Scientist: The target is a HicB-like antitoxin domain protein from Bacillota. What site does our 87-residue minibinder cover?

Target sequence: MQKHRFKVILEWDDNDGGYTVTVPALPGCITEGDTIQEALENIQEAIRGYLEALKLQGRPLPEKDIQLFYGEVEVSL

Starting binder sequence: MSIPELVAELKRLGRKAKAGELTGDELLEITLQILALYPKMSEDEETQVGAAMIQIRYRLAGNPELAAAFSKEVTTEILDIMKAARQ

The predicted pose of the binder on its target:
């Protein structure tokens, strides 16, 4: 079975009380979930749908990894 | 209905599909809205709408009544119409 890997970003949304998940390599591919596990399951499903939509449109599938870096900075107010 | 509102509604219906609460009437209504709005969609909006529709279809696989009413052929035909509008 062929594997395709996508980096995802989960953010807790205090307003809705759940996680919002985005996929940097797939603009506009976003979903939600009440738990991290649910959010990850939902984004896997959303990615499959997004890739299928790209194929039906004749749009190219992403071929390159996006490099993401995480860091912290401190500011004084 | 605007295209951002359509996308939001598709996400809401996706949640209902996962919960087993999506109705055939809701599915028909959103399909008609998609068809009415496709001439105004950008290429990226078309991808977002298409992806949301496909995700709903995946979730209907566990609901025999809705799966029969909203077959793979219907979903594919709608996406083909959207693709053809881009030519």
């Amino acid at each position: 079975m062929q594997k395709h890997r996508f980096k995802v970003i989960l953010e807790w949304d205090d307003n809705d009380g759940g996680y919002t998940v985005t996929v940097p390599a797939l603009p506009g591919c976003i979903t939600e979930g009440d738990t991290i596990q649910e959010a990850l399951e939902n984004i896997q499903e959303a990615i499959r749908g997004y890739l299928e939509a790209l194929k039906l449109q004749g749009r190219p599938l992403p071929e390159k990894d996006i490099q993401l870096f995480y860091g912290e900075v401190e500011v004084s107010l | 209905m605007s295209i951002p509102e359509l996308v939001a509604e598709l996400k809401r219906l996706g949640r209902k599909a996962k919960a087993g609460e999506l109705t055939g009437d809701e599915l028909l209504e959103i399909t008609l809205q998609i068809l009415a709005l496709y001439p105004k969609m950008s290429e990226d909006e078309e991808t977002q709408v298409g992806a949301a529709m496909i995700q709903i279809r995946y979730r209907l696989a566990g609901n025999p009544e809705l799966a029969a009413a909203f077959s793979k052929e219907v979903t594919t035909e709608i996406l083909d119409i959207m693709k053809a509008a881009r030519q």

Colleague: It covers a target helix, a nearby strand and adjoining loops. All structures and binding effects here are computed predictions, not laboratory measurements. Binder helix 3 lies along the target helix from E45 to Q57. Binder helix 1 reaches target E32 and N42, while helix 5 meets target L56 and Q57.

Scientist: What happens with the binder mutations R15K/R57T?

Colleague: The modelled interaction gets weaker. In helix 1, lysine keeps the salt bridge that R15 makes with target E32. In helix 3, the short, neutral threonine loses R57's salt bridge to target E52. That loss is a plausible cause, though the two mutations aren't separated. The start remains the best design so far.

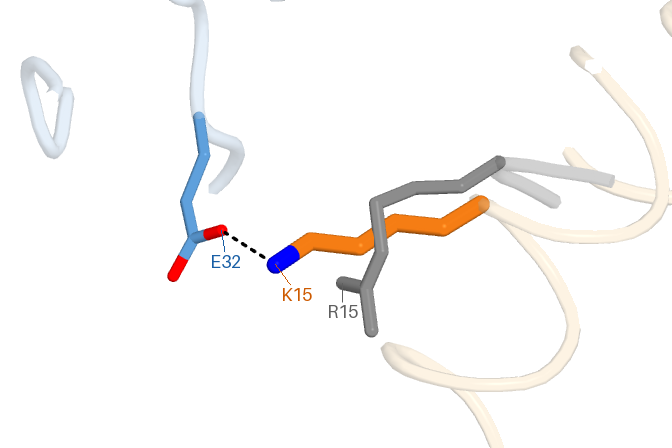
R15K beside target E32, with the old side chain gray, the new one orange and target residues blue. Only one of the repeated predictions is pictured each time, with dashes for its possible hydrogen bonds; only those that persist from model to model count as bonds in the text.

Scientist: How about E43S/Q48N in helix 3?

Colleague: Predicted binding is about the same, and neither is kept. Serine gives up the salt bridge and packing with target R59 but retains a backbone hydrogen bond to it. The backbone bond to target Q57 shifts from binder position 43 to T47. Where Q48 rests on target G28, the shorter asparagine only grazes P27, G28 and Y50. These positions seem to have some latitude.

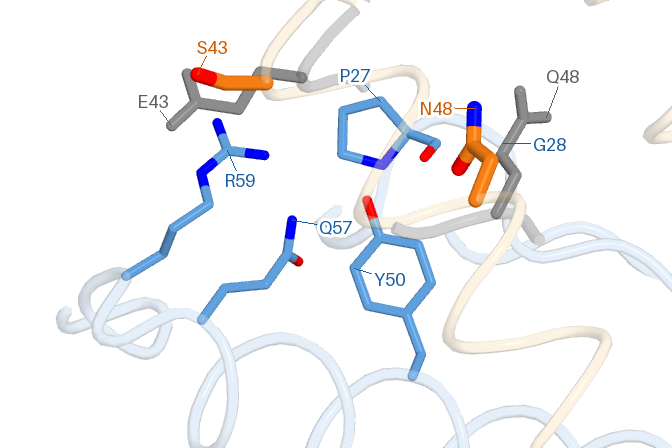
E43S/Q48N with target P27, G28, Y50, Q57 and R59.

Scientist: And G50A/A51S, further along that helix?

Colleague: This candidate is a poorer predicted binder. Position 50 just brushes target A53 either way. Serine at 51 still sits against target Y50 and adds a hydrogen bond to its backbone, but binder Y58 loses its bond to the backbone of target R48. Extra bulk or polarity may disturb the close fit between the helices.

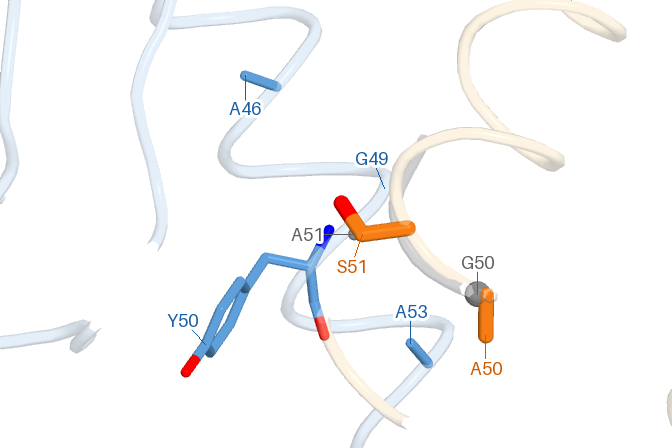
G50A/A51S with target A46, G49, Y50 and A53.

Scientist: What does K16R/K83R do?

Colleague: It leaves the modelled interaction essentially unchanged, so the start stays. Both swaps preserve positive charge. Position 16 in helix 1 has no lasting target contact with either residue. In helix 5, K83's packing against target Q57 gives way to a glancing touch on L56, suggesting that this packing is dispensable.

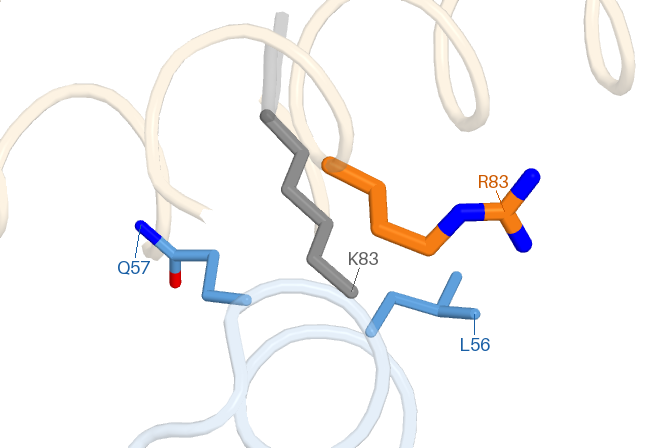
K83R near target L56 and Q57.

Scientist: What about Y58I alone, in helix 3?

Colleague: It is expected to hurt greatly. The tyrosine lies across target E45, R48 and G49 and hydrogen-bonds to E52 and the backbone of R48. With isoleucine, the binder can't be placed reliably. A flat ring probably suits the surface left open by target G49, and branched isoleucine supplies neither that shape nor a hydroxyl.

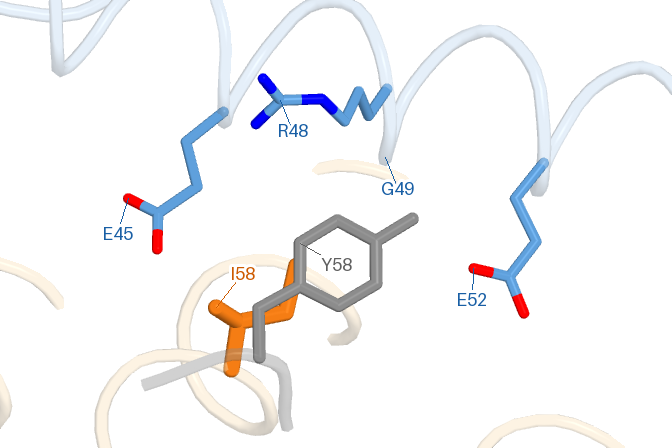
Y58I with target E45, R48, G49 and E52.

Scientist: How does R15V/K18R in helix 1 fare?

Colleague: It is expected to be a weaker binder. R15 pairs with target E32 and K18 hydrogen-bonds to target N42, but the candidate's position is too uncertain to show new contacts. Valine cannot form a salt bridge, and arginine may fit differently from lysine, so either could contribute.

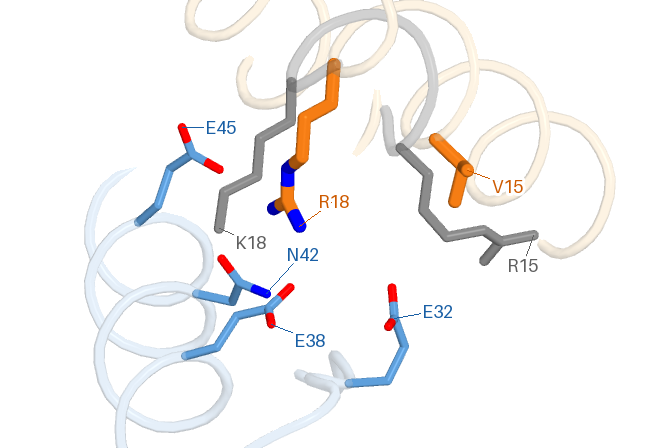
R15V/K18R with target E32, E38, N42 and E45.

Scientist: Back in helix 3, what comes of Q55R/Y58H?

Colleague: The modelled interaction gets much weaker. Q55 hydrogen-bonds to target E45 and nestles against E45 and A46, beside the patch that binder Y58 covers. No dependable arrangement emerges after the swaps. Arginine could be too large despite its complementary charge, and histidine probably lacks the reach for tyrosine's hydrogen bonds.

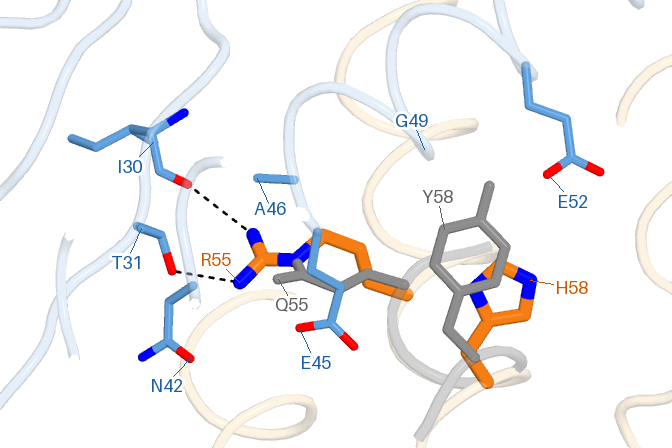
Q55R/Y58H with target residues including N42, E45, A46, G49 and E52.

Scientist: And K18Q by itself?

Colleague: That gives a poorer predicted binder. Lysine donates a hydrogen bond to target N42, and although glutamine could in principle do so, the docking becomes uncertain. Lysine's reach or charge may matter beside this acidic stretch of the target.

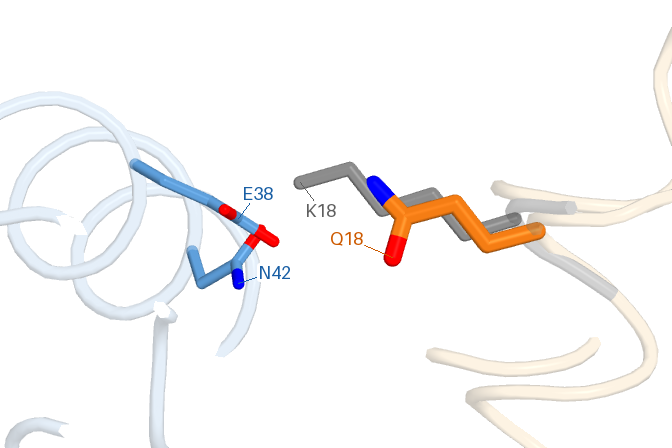
K18Q near target E38 and N42.

Scientist: What is the effect of V7L/E43Q?

Colleague: The modelled interaction gets stronger, making this the best design so far. Position 7 in helix 1 has no steady hold on the target before or after. Glutamine at 43 keeps the packing and backbone bond with target R59, but loses the salt bridge and the backbone bond to target Q57. Binder R15 now also packs against target E32. Leucine might adjust how helix 1 sits, but neither mutation can take sole credit.

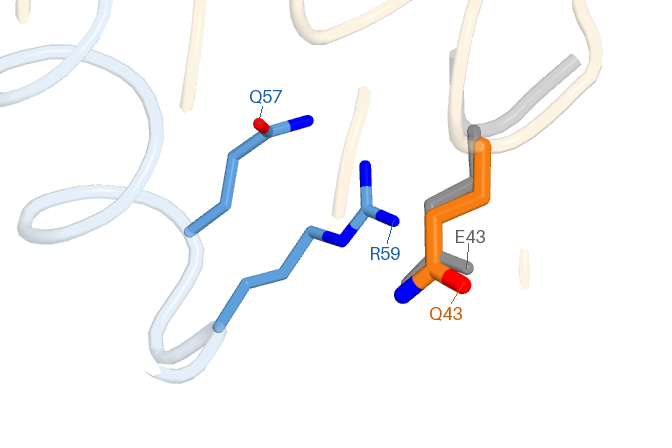
E43Q beside target Q57 and R59.

Scientist: With those carried forward, what does L32E in helix 2 do?

Colleague: It is expected to hurt, and is dropped. Neither residue engages the target, yet binder R59 loses a hydrogen bond to target N42. Replacing a hydrophobic side chain with a charge may unsettle the binder's own packing.

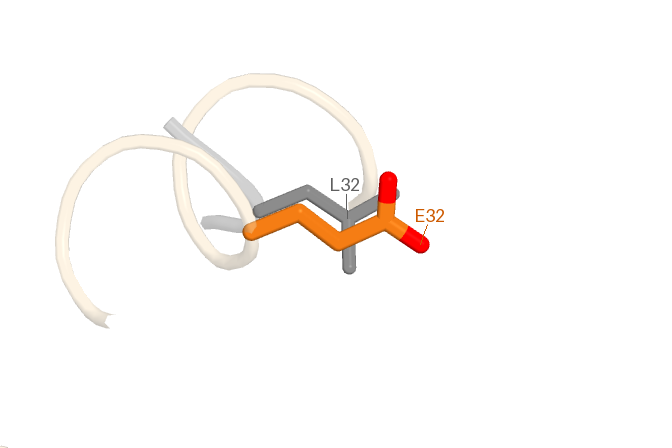
L32E in the binder, with no target residue close enough to draw.

Scientist: How about R15K/A51I?

Colleague: This is a far poorer predicted binder. Beforehand, R15 packs and pairs with target E32, and A51 fits against target Y50. Afterwards there is no trustworthy placement. Isoleucine may be too bulky for the gap between the helices, although R15K also appeared in an earlier losing pair and could share the blame.

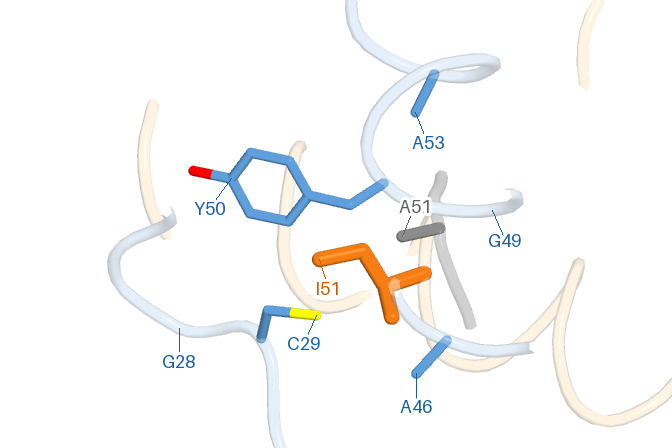
A51I with target G28, C29, A46, G49, Y50 and A53.

Scientist: And Q43E/A51S?

Colleague: The modelled interaction becomes much weaker. Glutamate recovers the salt bridge to target R59 and the backbone bond to Q57, and serine again bonds to the backbone of target Y50. However, binder Q55 and R59 lose hydrogen bonds to target N42, and R15 loses its packing on target E32. Both candidates with S51 shed bonds elsewhere, which suggests that its hydroxyl shifts the fit, though it is never tested alone.

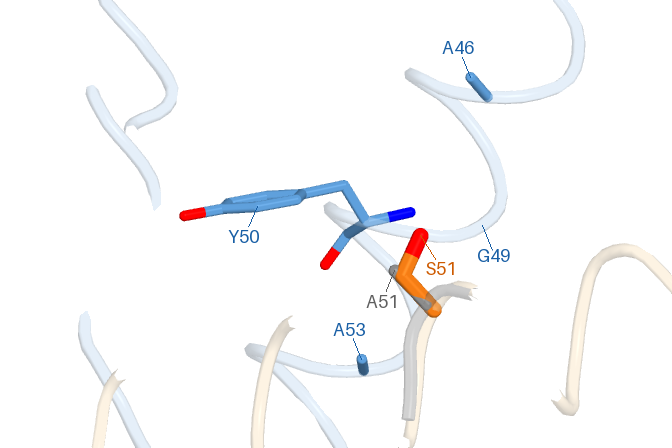
A51S with target A46, G49, Y50 and A53.

Scientist: What happens with Y38A, in the loop before helix 3?

Colleague: It is expected to help, and joins the best design so far. Neither tyrosine nor alanine makes a persistent target contact, and the packing of binder R15 on target E32 and binder K83 on target Q57 disappears. The contacts don't explain this gain.

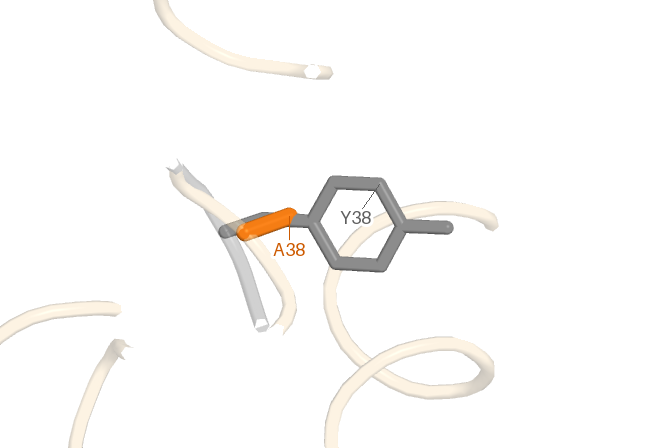
Y38A in the binder, with no target residue near enough to show.

Scientist: On that background, what about K11R/Q43E?

Colleague: This candidate is expected to be a stronger binder, and both mutations are kept. In helix 1, K11 has been packing and forming a salt bridge with target E32, whereas arginine lies against I30 on the same strand. Glutamate at 43 restores the salt bridge to target R59, and binder Q48 gains a hydrogen bond to the backbone of target P27. Swaps in both directions at 43 have now accompanied gains, so the partner mutation or background probably matters.

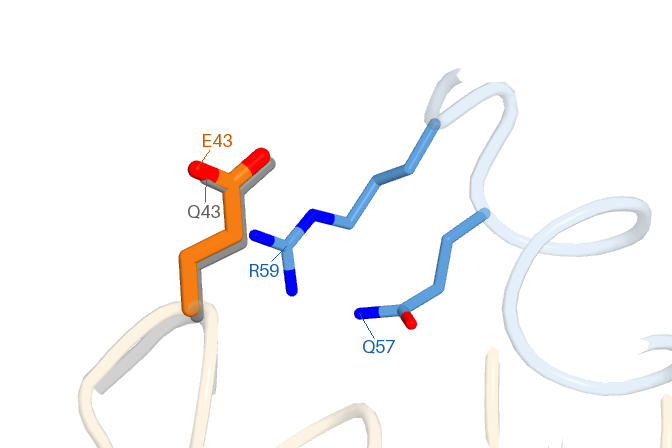
Q43E beside target Q57 and R59.

Scientist: How does R11Y/T47Y compare?

Colleague: It is expected to hurt badly. R11 rests on target I30, while T47 in helix 3 tucks against target Y50 and L54 and hydrogen-bonds to Q57 and R59. With the tyrosines, the prediction settles on no clear binding mode. A large ring probably overfills threonine's space, though the change at 11 may contribute.

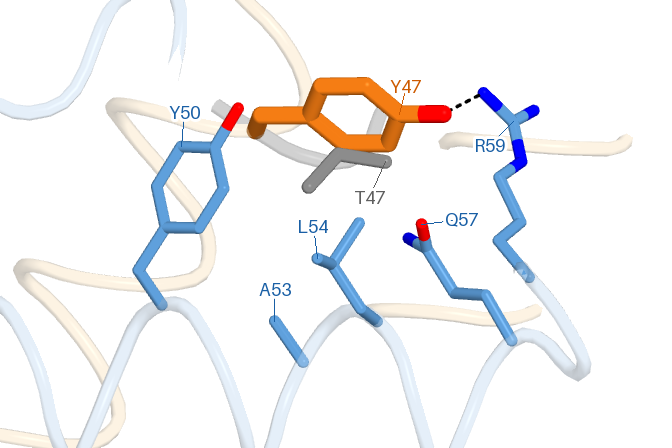
T47Y with target Y50, A53, L54, Q57 and R59.

Scientist: And K18T/T47V?

Colleague: That is a much poorer predicted binder. Threonine at 18 loses lysine's salt bridge to target E38 and hydrogen bond to N42. Valine at 47 packs against target Y50, L54 and R59, but has no hydroxyl and bonds to Q57 only through backbone. Binder E46 gains a backbone bond to target Q57, while E43 loses its packing and salt bridge with target R59. Preserving shape at 47 apparently doesn't offset the polar losses at the two sites.

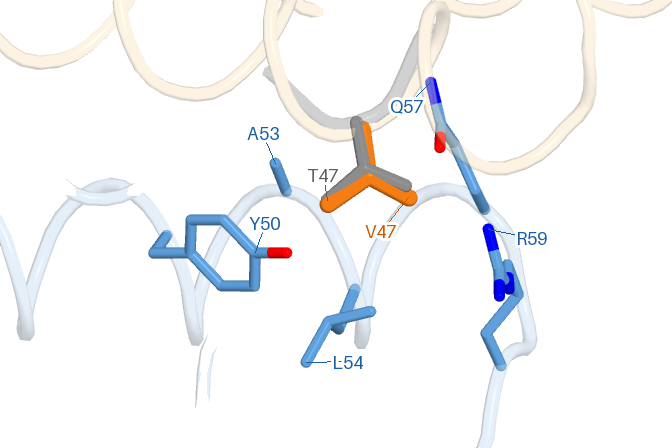
T47V with target Y50, A53, L54, Q57 and R59.

Scientist: What does Q48T/I54R do in helix 3?

Colleague: The modelled interaction weakens sharply. Q48 meets the target loop at P27 and G28, and I54 covers target G49, E52 and A53. The candidate's placement is too doubtful to read new contacts. Threonine may fall short of the loop, and a long, charged arginine may suit the glycine and alanine surface poorly, even with E52 nearby.

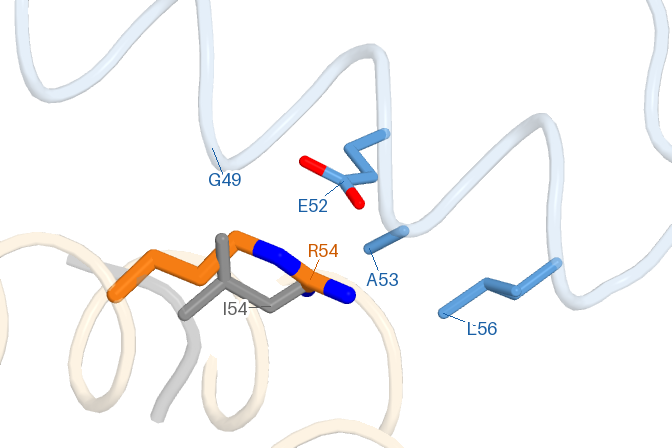
I54R with target G49, E52, A53 and L56.

Scientist: What about P39G/K72T?

Colleague: It is a better predicted binder, and both are kept. Loop position 39 stays off the target. In helix 5, K72 only skims target E52, whereas threonine packs against target L56. Binder T75 also gains contact with L56, and L79 with target Q57. A more flexible loop, a shorter side chain at 72, or both may let helix 5 settle closer.

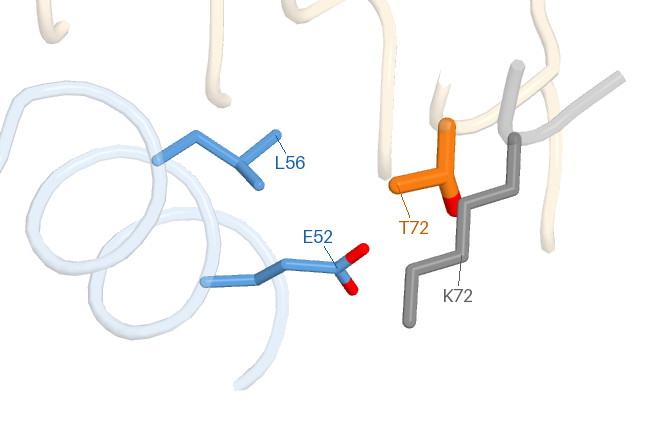
K72T near target E52 and L56.

Scientist: Which design is best overall?

Colleague: The one carrying V7L/K11R/Y38A/P39G/K72T, with position 43 back at glutamate. It is a far better predicted binder than the start, and its interface is modelled with confidence.

Its sequence is: MSIPELLAELRRLGRKAKAGELTGDELLEITLQILALAGKMSEDEETQVGAAMIQIRYRLAGNPELAAAFSTEVTTEILDIMKAARQ

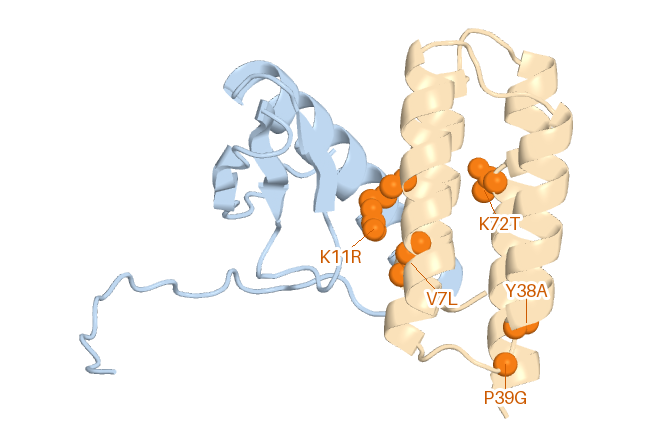
The whole final complex, with the target pale blue, the binder pale orange and side chains that differ from the start as orange spheres.

Scientist: So what does this target want from a binder?

Colleague: The predictions favor a closely fitting helix 3, with small A51 against target Y50, hydrophobic I54 over target G49 and A53, and Y58 supplying a ring and hydrogen bonds around target R48 and E52. Compact, polar T47 bonds to target Q57 and R59, while binder Q48 and Q55 reach target P27 and E45. Of these, only Y58 is tested alone.

Around that core, they favor complementary charges. Binder R15, K18, R57 and R59 face target E32, E38, E52 and E45 respectively, and binder D44 and the more tolerant E43 face target R59. In helix 5, uncharged T72, T75 and L79 gather on target L56. Away from the interface, they favor keeping L32 and having alanine at 38.

They argue against replacing Y58 or K18 and, with less certainty because the mutations came in pairs, against bulk or a hydroxyl at 51, bulk or a missing hydroxyl at 47, and arginine at 54 or 55.